# Changes to a minibinder against an Rrf2 family regulator

The target is an Rrf2 family transcriptional regulator from Gammaproteobacteria.

Target sequence: MRTAMQLTRFTDYSIKALVYLAEHPDEWVTIRQISEDYDISRNHLMKVASFLGTQGYLRSQRGPGGGIRLRVTPSDINLADVIMDAEGSMTLLDCMNETKAEIDAVQSRLRSVLVQAIQAFVDSLSVHTLEDLVSQGEGETAAAAPQ

Starting binder sequence: SLSALARLQLGLEYRKLQAKARRFVGPDGKVREEDIAELEREYQRLLAKADELADILARRVPDPAEFERQEGEVVGTVEELLDRFDRHIDRVRP

All structures and binding outcomes here are computational predictions, not measurements.

## Round 1: Leu8Gln and Lys16Tyr

The starting binder is the first template, the design to beat. On its first helix, Leu8 rests against target Val115 and Lys16 against target Met84. For the Leu8Gln, Lys16Tyr variant, we'd expect weaker binding than the template's, so it is dropped. No reliable bound structure emerges. Polar glutamine may suit the valine poorly, or tyrosine may be too bulky, but the effects cannot be separated.

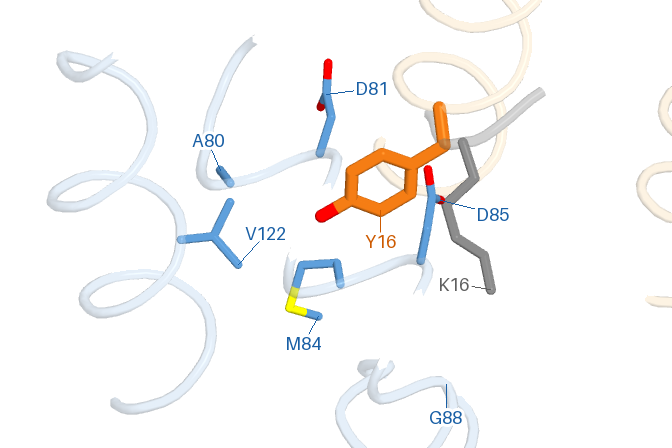
Lys16Tyr near target Asp81, Met84 and Asp85, with the old side chain gray, the new one orange and target residues blue. Each close-up shows one of several predicted models, with close polar atoms joined by dashes; some don't hold up in repeat predictions, and the text doesn't count them.

## Round 2: Leu12Met

Binder Leu12, also on the first helix, sits against target Met84 and Val122. For this binder, Leu12Met is predicted to hinder binding, and the template stays. The variant's placement is uncertain. Both residues are hydrophobic, so this patch may prefer compact, branched leucine to a longer, more flexible chain.

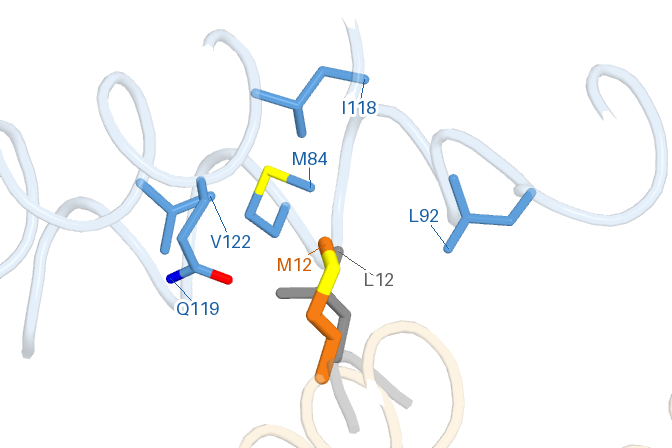
Leu12Met among target Met84, Ile118 and Val122.

## Round 3: Arg60Asn

Arg60, on the binder's second helix, hydrogen-bonds to the backbone of target Glu98 and lies against that residue and Thr99. Arg60Asn is likely a wash for binding and is not kept. The shorter asparagine only grazes target Ala101, and binder Leu5 loses contact with target Arg111. The arginine's contacts apparently add little.

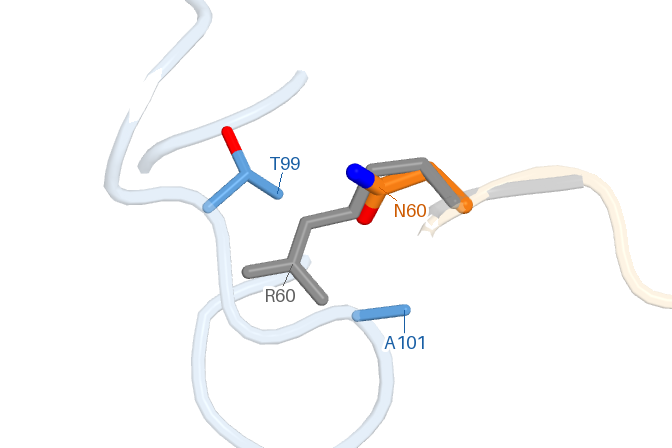
Arg60Asn near target Thr99 and Ala101, with the old binder overlaid on the new pose.

## Round 4: Arg15Met

On the first helix, binder Arg15 hydrogen-bonds to target Asn78 and Ser126, forms a salt bridge with Asp81 and leans on Met84. Predicted affinity following Arg15Met turns out much lower, so the template stands. No dependable complex is modelled. Methionine could preserve nonpolar contact, but it lacks arginine's charge and hydrogen-bond donors, which probably explains the loss.

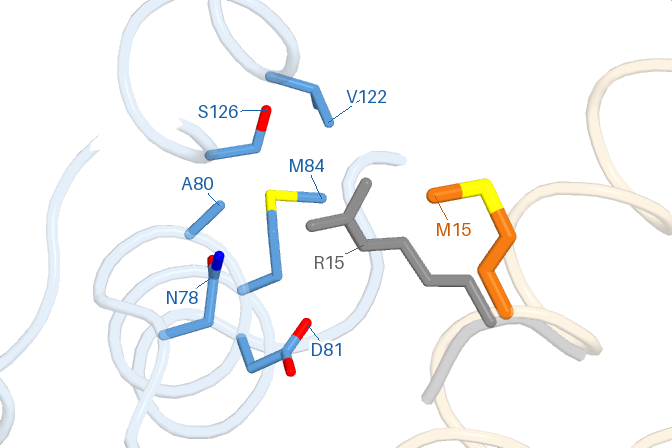
Arg15Met facing target Asn78, Asp81, Met84 and Ser126.

## Round 5: Lys49Arg

Binder Lys49, on the second helix, lies against target Leu93. Here Lys49Arg lowers predicted binding and is discarded. The variant finds no convincing position on the target. Charge is conserved, so arginine's broader tip may fit less well beside the leucine.

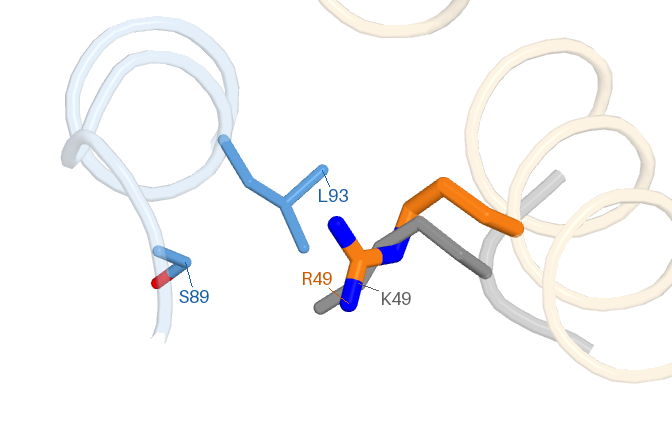
Lys49Arg beside target Ser89 and Leu93.

## Round 6: Arg15Phe and Glu52Val

Binder Arg15 holds its polar contacts with target Asn78, Asp81 and Ser126, while Glu52, on the second helix, just brushes target Leu93. The predicted affinity for Arg15Phe with Glu52Val is a decline from the template, which remains. The bound arrangement is unresolved. Like methionine, phenylalanine cannot replace the salt bridge or hydrogen bonds, though Glu52Val may also contribute.

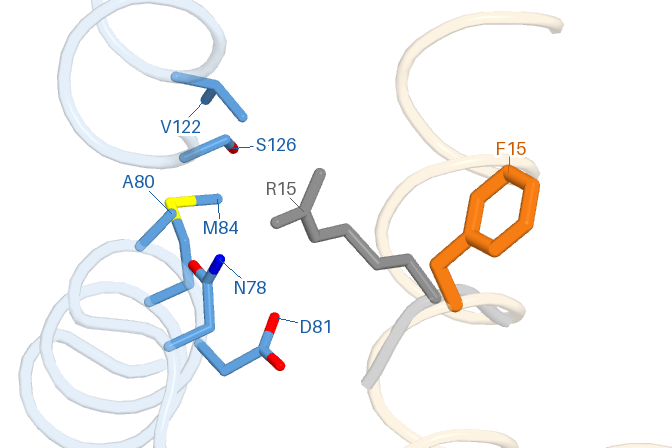
Arg15Phe facing target Asn78, Asp81 and Ser126.

## Round 7: Phe24Ser

Binder Phe24, on the first helix, rests on target Gly56 and Arg71. For the Phe24Ser variant, we'd expect stronger binding, and it becomes the template.

Serine makes only faint contact with Arg71, but the binder shifts. Binder Asp28 and Glu68 gain salt bridges to target Arg71 and Arg111 respectively, and binder Ala4 meets target Val115. Binder Ala19 loses its packing against target Asp81, as does binder Arg60 against target Glu98. The gain plausibly comes from this new seating more than from serine's own contact.

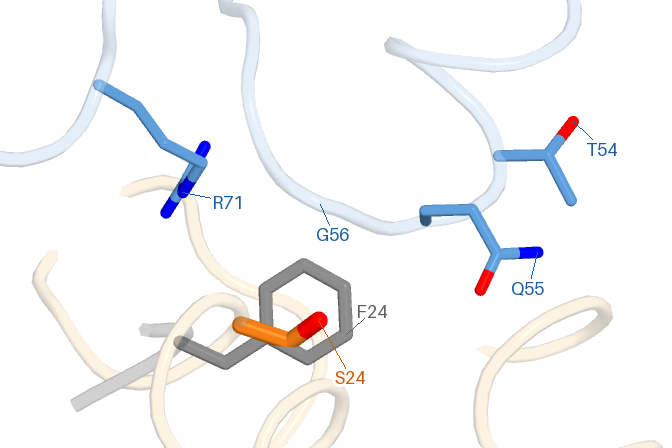
Phe24Ser near target Gly56 and Arg71.

## Round 8: Leu8Lys and Arg15Lys

Binder Leu8 now contacts target Val115 and Ile118, and Arg15 still bonds to target Asn78, Asp81 and Ser126. For this binder, Leu8Lys with Arg15Lys is predicted to hinder binding severely, and neither is kept. No trustworthy pose results. Lysine at 15 retains the charge but may not bridge the same partners as arginine's longer, forked side chain. Lysine at 8 brings charge to a hydrophobic patch, so either could be responsible.

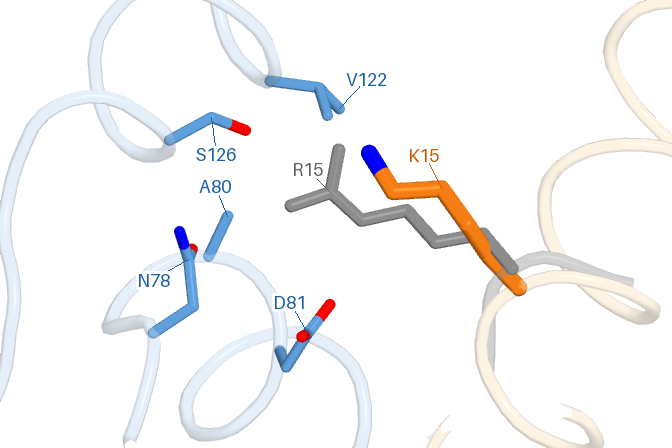
Arg15Lys near target Asn78, Asp81 and Ser126, with the variant overlaid on the template's pose.

## Round 9: Glu13Asp and Ser24Trp

On the binder's first helix, Glu13 has no persistent target contact and Ser24 skims target Arg71. Glu13Asp with Ser24Trp is likely an improvement in binding, and the pair enters the template.

Asp13 also stays clear of the target. Trp24 covers target Gly56 and Arg71 and hydrogen-bonds to the backbone of Thr54. Tryptophan offers a flat ring, as phenylalanine did, plus an NH donor that phenylalanine lacks. That makes it the likelier contributor, although it is not tested alone.

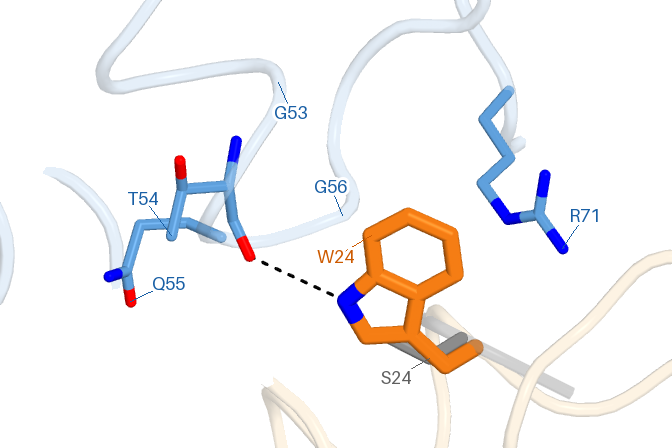
Ser24Trp beside target Thr54, Gly56 and Arg71.

## Round 10: Ser1Pro and Leu5Lys

Binder Ser1, in the N-terminal loop, has no lasting target contact, while Leu5, on the first helix, touches target Val115. Predicted affinity following Ser1Pro and Leu5Lys turns out essentially unchanged, and the template is retained.

Pro1 remains unengaged. Lys5 lies along target Met96 and Arg111 and hydrogen-bonds to Asn97, while binder Leu8 picks up target Leu93. Repulsion between Lys5 and the nearby, also positive Arg111 may offset these gains.

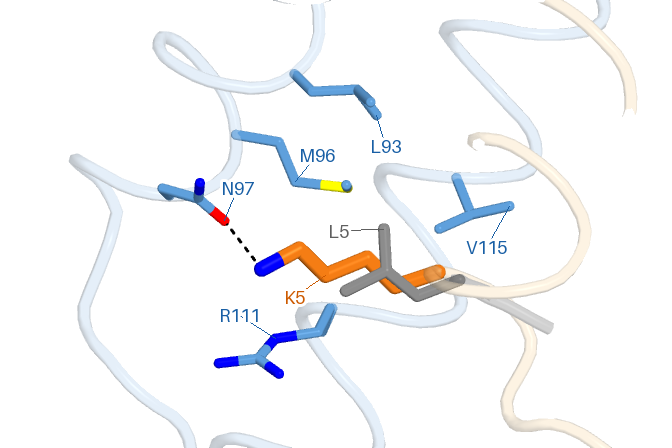
Leu5Lys among target Met96, Asn97, Arg111 and Val115.

## Round 11: Leu12Asp

In the current template, binder Leu12 sits against target Val122. Here Leu12Asp sharply lowers predicted binding and is rejected. The complex cannot be modelled with confidence. Burying a carboxylate against a hydrophobic surface is probably costly, and the milder loss with methionine suggests that both nonpolar character and shape matter.

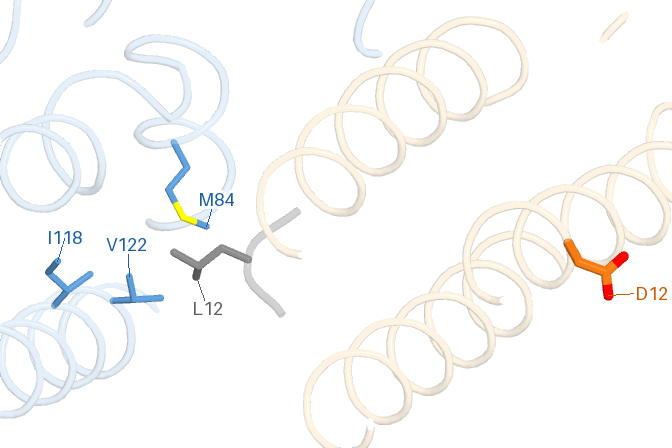
Leu12Asp near target Met84, Ile118 and Val122, with the variant overlaid on the template's pose.

## Round 12: Tyr43Phe and Glu73Gln

Neither Tyr43, on the binder's second helix, nor Glu73, on its third, consistently touches the target. Predicted affinity for Tyr43Phe with Glu73Gln shows a steep decline from the template, so both are dropped. No reliable pose is found, and interface contacts do not explain the loss. Removing a hydroxyl or a charge might disturb the binder's own fold.

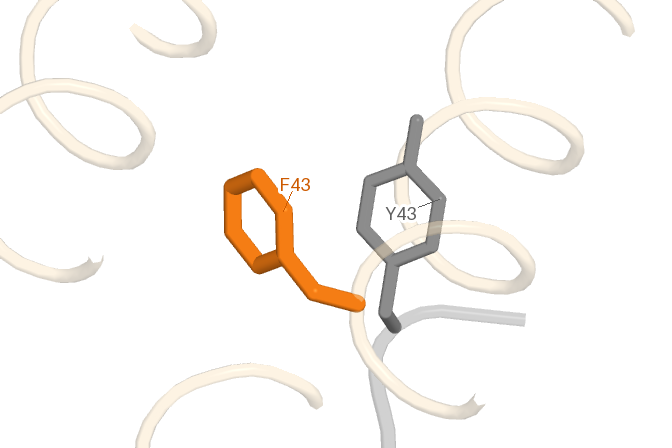
Tyr43Phe, with the variant overlaid on the template's pose and no target residue close enough to draw.

## Round 13: Asp28Gly

Asp28, in the loop after the binder's first helix, forms salt bridges with target Arg59 and Arg71. For the Asp28Gly variant, we'd expect binding on par with the template's, and aspartate stays. Glycine loses the bridges and only grazes Arg71. These ion pairs seem dispensable, perhaps because water competes for the charges.

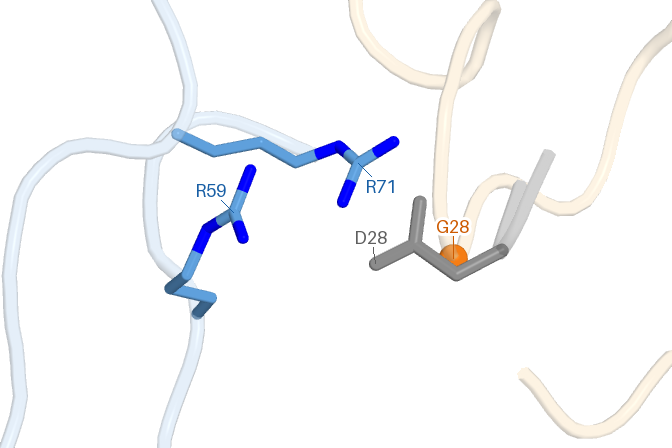
Asp28Gly beside target Arg59 and Arg71.

## Round 14: Leu17Val and Gln18Met

Leu17 and Gln18 lie on the binder's first helix without stable target contacts. For this binder, Leu17Val with Gln18Met is predicted to help binding, and the variant becomes the template. Neither new residue engages the target, and binder Lys16 loses contact with target Met84. The contacts leave the gain unexplained, though an effect on the binder's internal packing is possible.

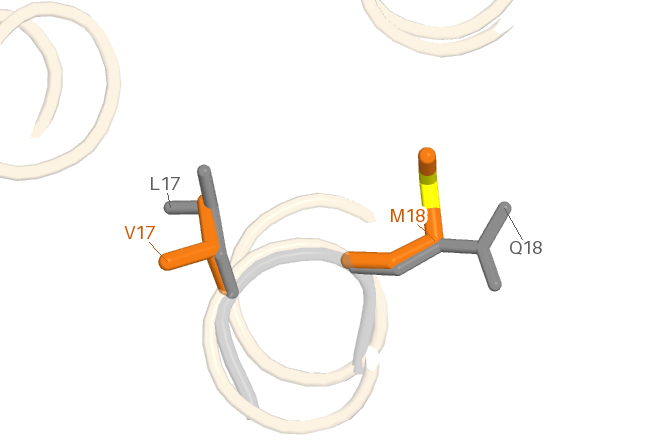
Leu17Val and Gln18Met, with no target residue close enough to draw.

## Round 15: Leu5Lys and Glu73Gln

Binder Leu5 now nestles against target Met96, Arg111 and Val115, while Glu73 remains out of steady contact. Leu5Lys with Glu73Gln is likely a major setback for binding, and the template holds. The variant has no well-defined bound position. Suspicion falls on Glu73Gln, which also features in round 12's large drop, whereas Leu5Lys was tolerated in round 10. However, the template has since changed, and neither change is tested alone.

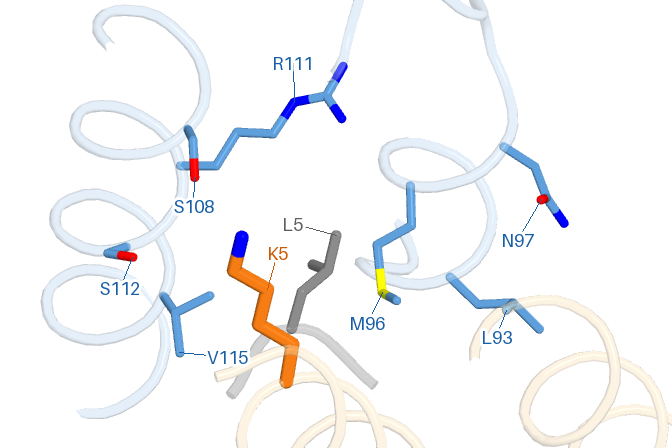
Leu5Lys near target Met96, Arg111 and Val115.

## Round 16: Arg32Glu and Asp35Glu

Binder Arg32, in a loop, and Asp35, on the second helix, make no sustained target contact in this template. Predicted affinity following Arg32Glu and Asp35Glu turns out about the same, so they are not adopted. Both glutamates stay off the target, which probably explains the tolerance. Binder Leu8 gains a contact with target Gln119, without evident benefit.

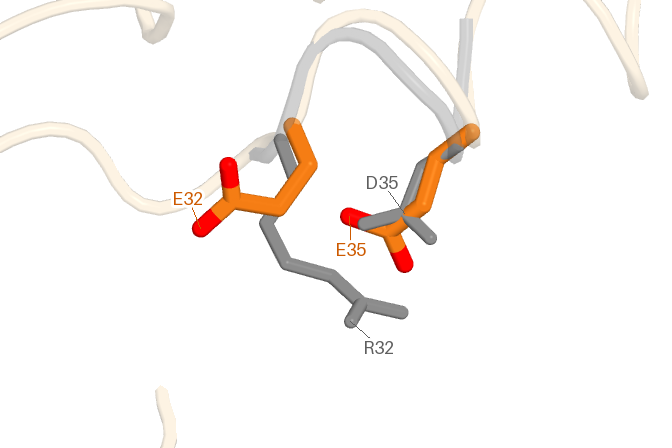
Arg32Glu and Asp35Glu, with no target residue close enough to draw.

## The best design and what the target wants

The round 14 template is the best overall, carrying Glu13Asp, Leu17Val, Gln18Met and Phe24Trp (by way of serine). Its interface is confidently modelled, and its predicted binding is far better than the starting binder's.

Final binder sequence: SLSALARLQLGLDYRKVMAKARRWVGPDGKVREEDIAELEREYQRLLAKADELADILARRVPDPAEFERQEGEVVGTVEELLDRFDRHIDRVRP

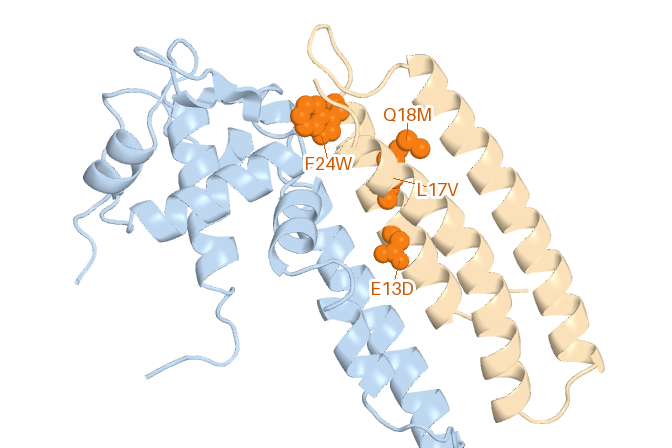
The final complex, with the target pale blue, the binder pale orange and side chains that differ from the start as orange spheres.

The predictions favor an interface carried by the binder's first helix. Leu5, Leu8 and Leu12 form a hydrophobic stripe across target Met84, Leu93, Met96, Val115, Ile118 and Val122. The case for leucine is clearest at 12, while the changes at 5 and 8 come only in pairs.

Arginine is favored at binder position 15, where it ties together target Asn78, Asp81 and Ser126. At 24, the preference is for tryptophan, a flat ring that can also bond to the target's Thr54 backbone. Binder Arg23 bonds to target Gln55, Tyr57, Arg71 and Asp85, and binder Glu68 pairs with target Arg111, though neither is varied. The contacts of binder Asp28 and Arg60 appear optional.

The predictions argue against replacing binder Arg15, putting methionine or especially aspartate at 12, or swapping Lys49 for arginine. They also favor leaving Tyr43 and Glu73 alone, since even conservative changes outside the interface can accompany large predicted losses.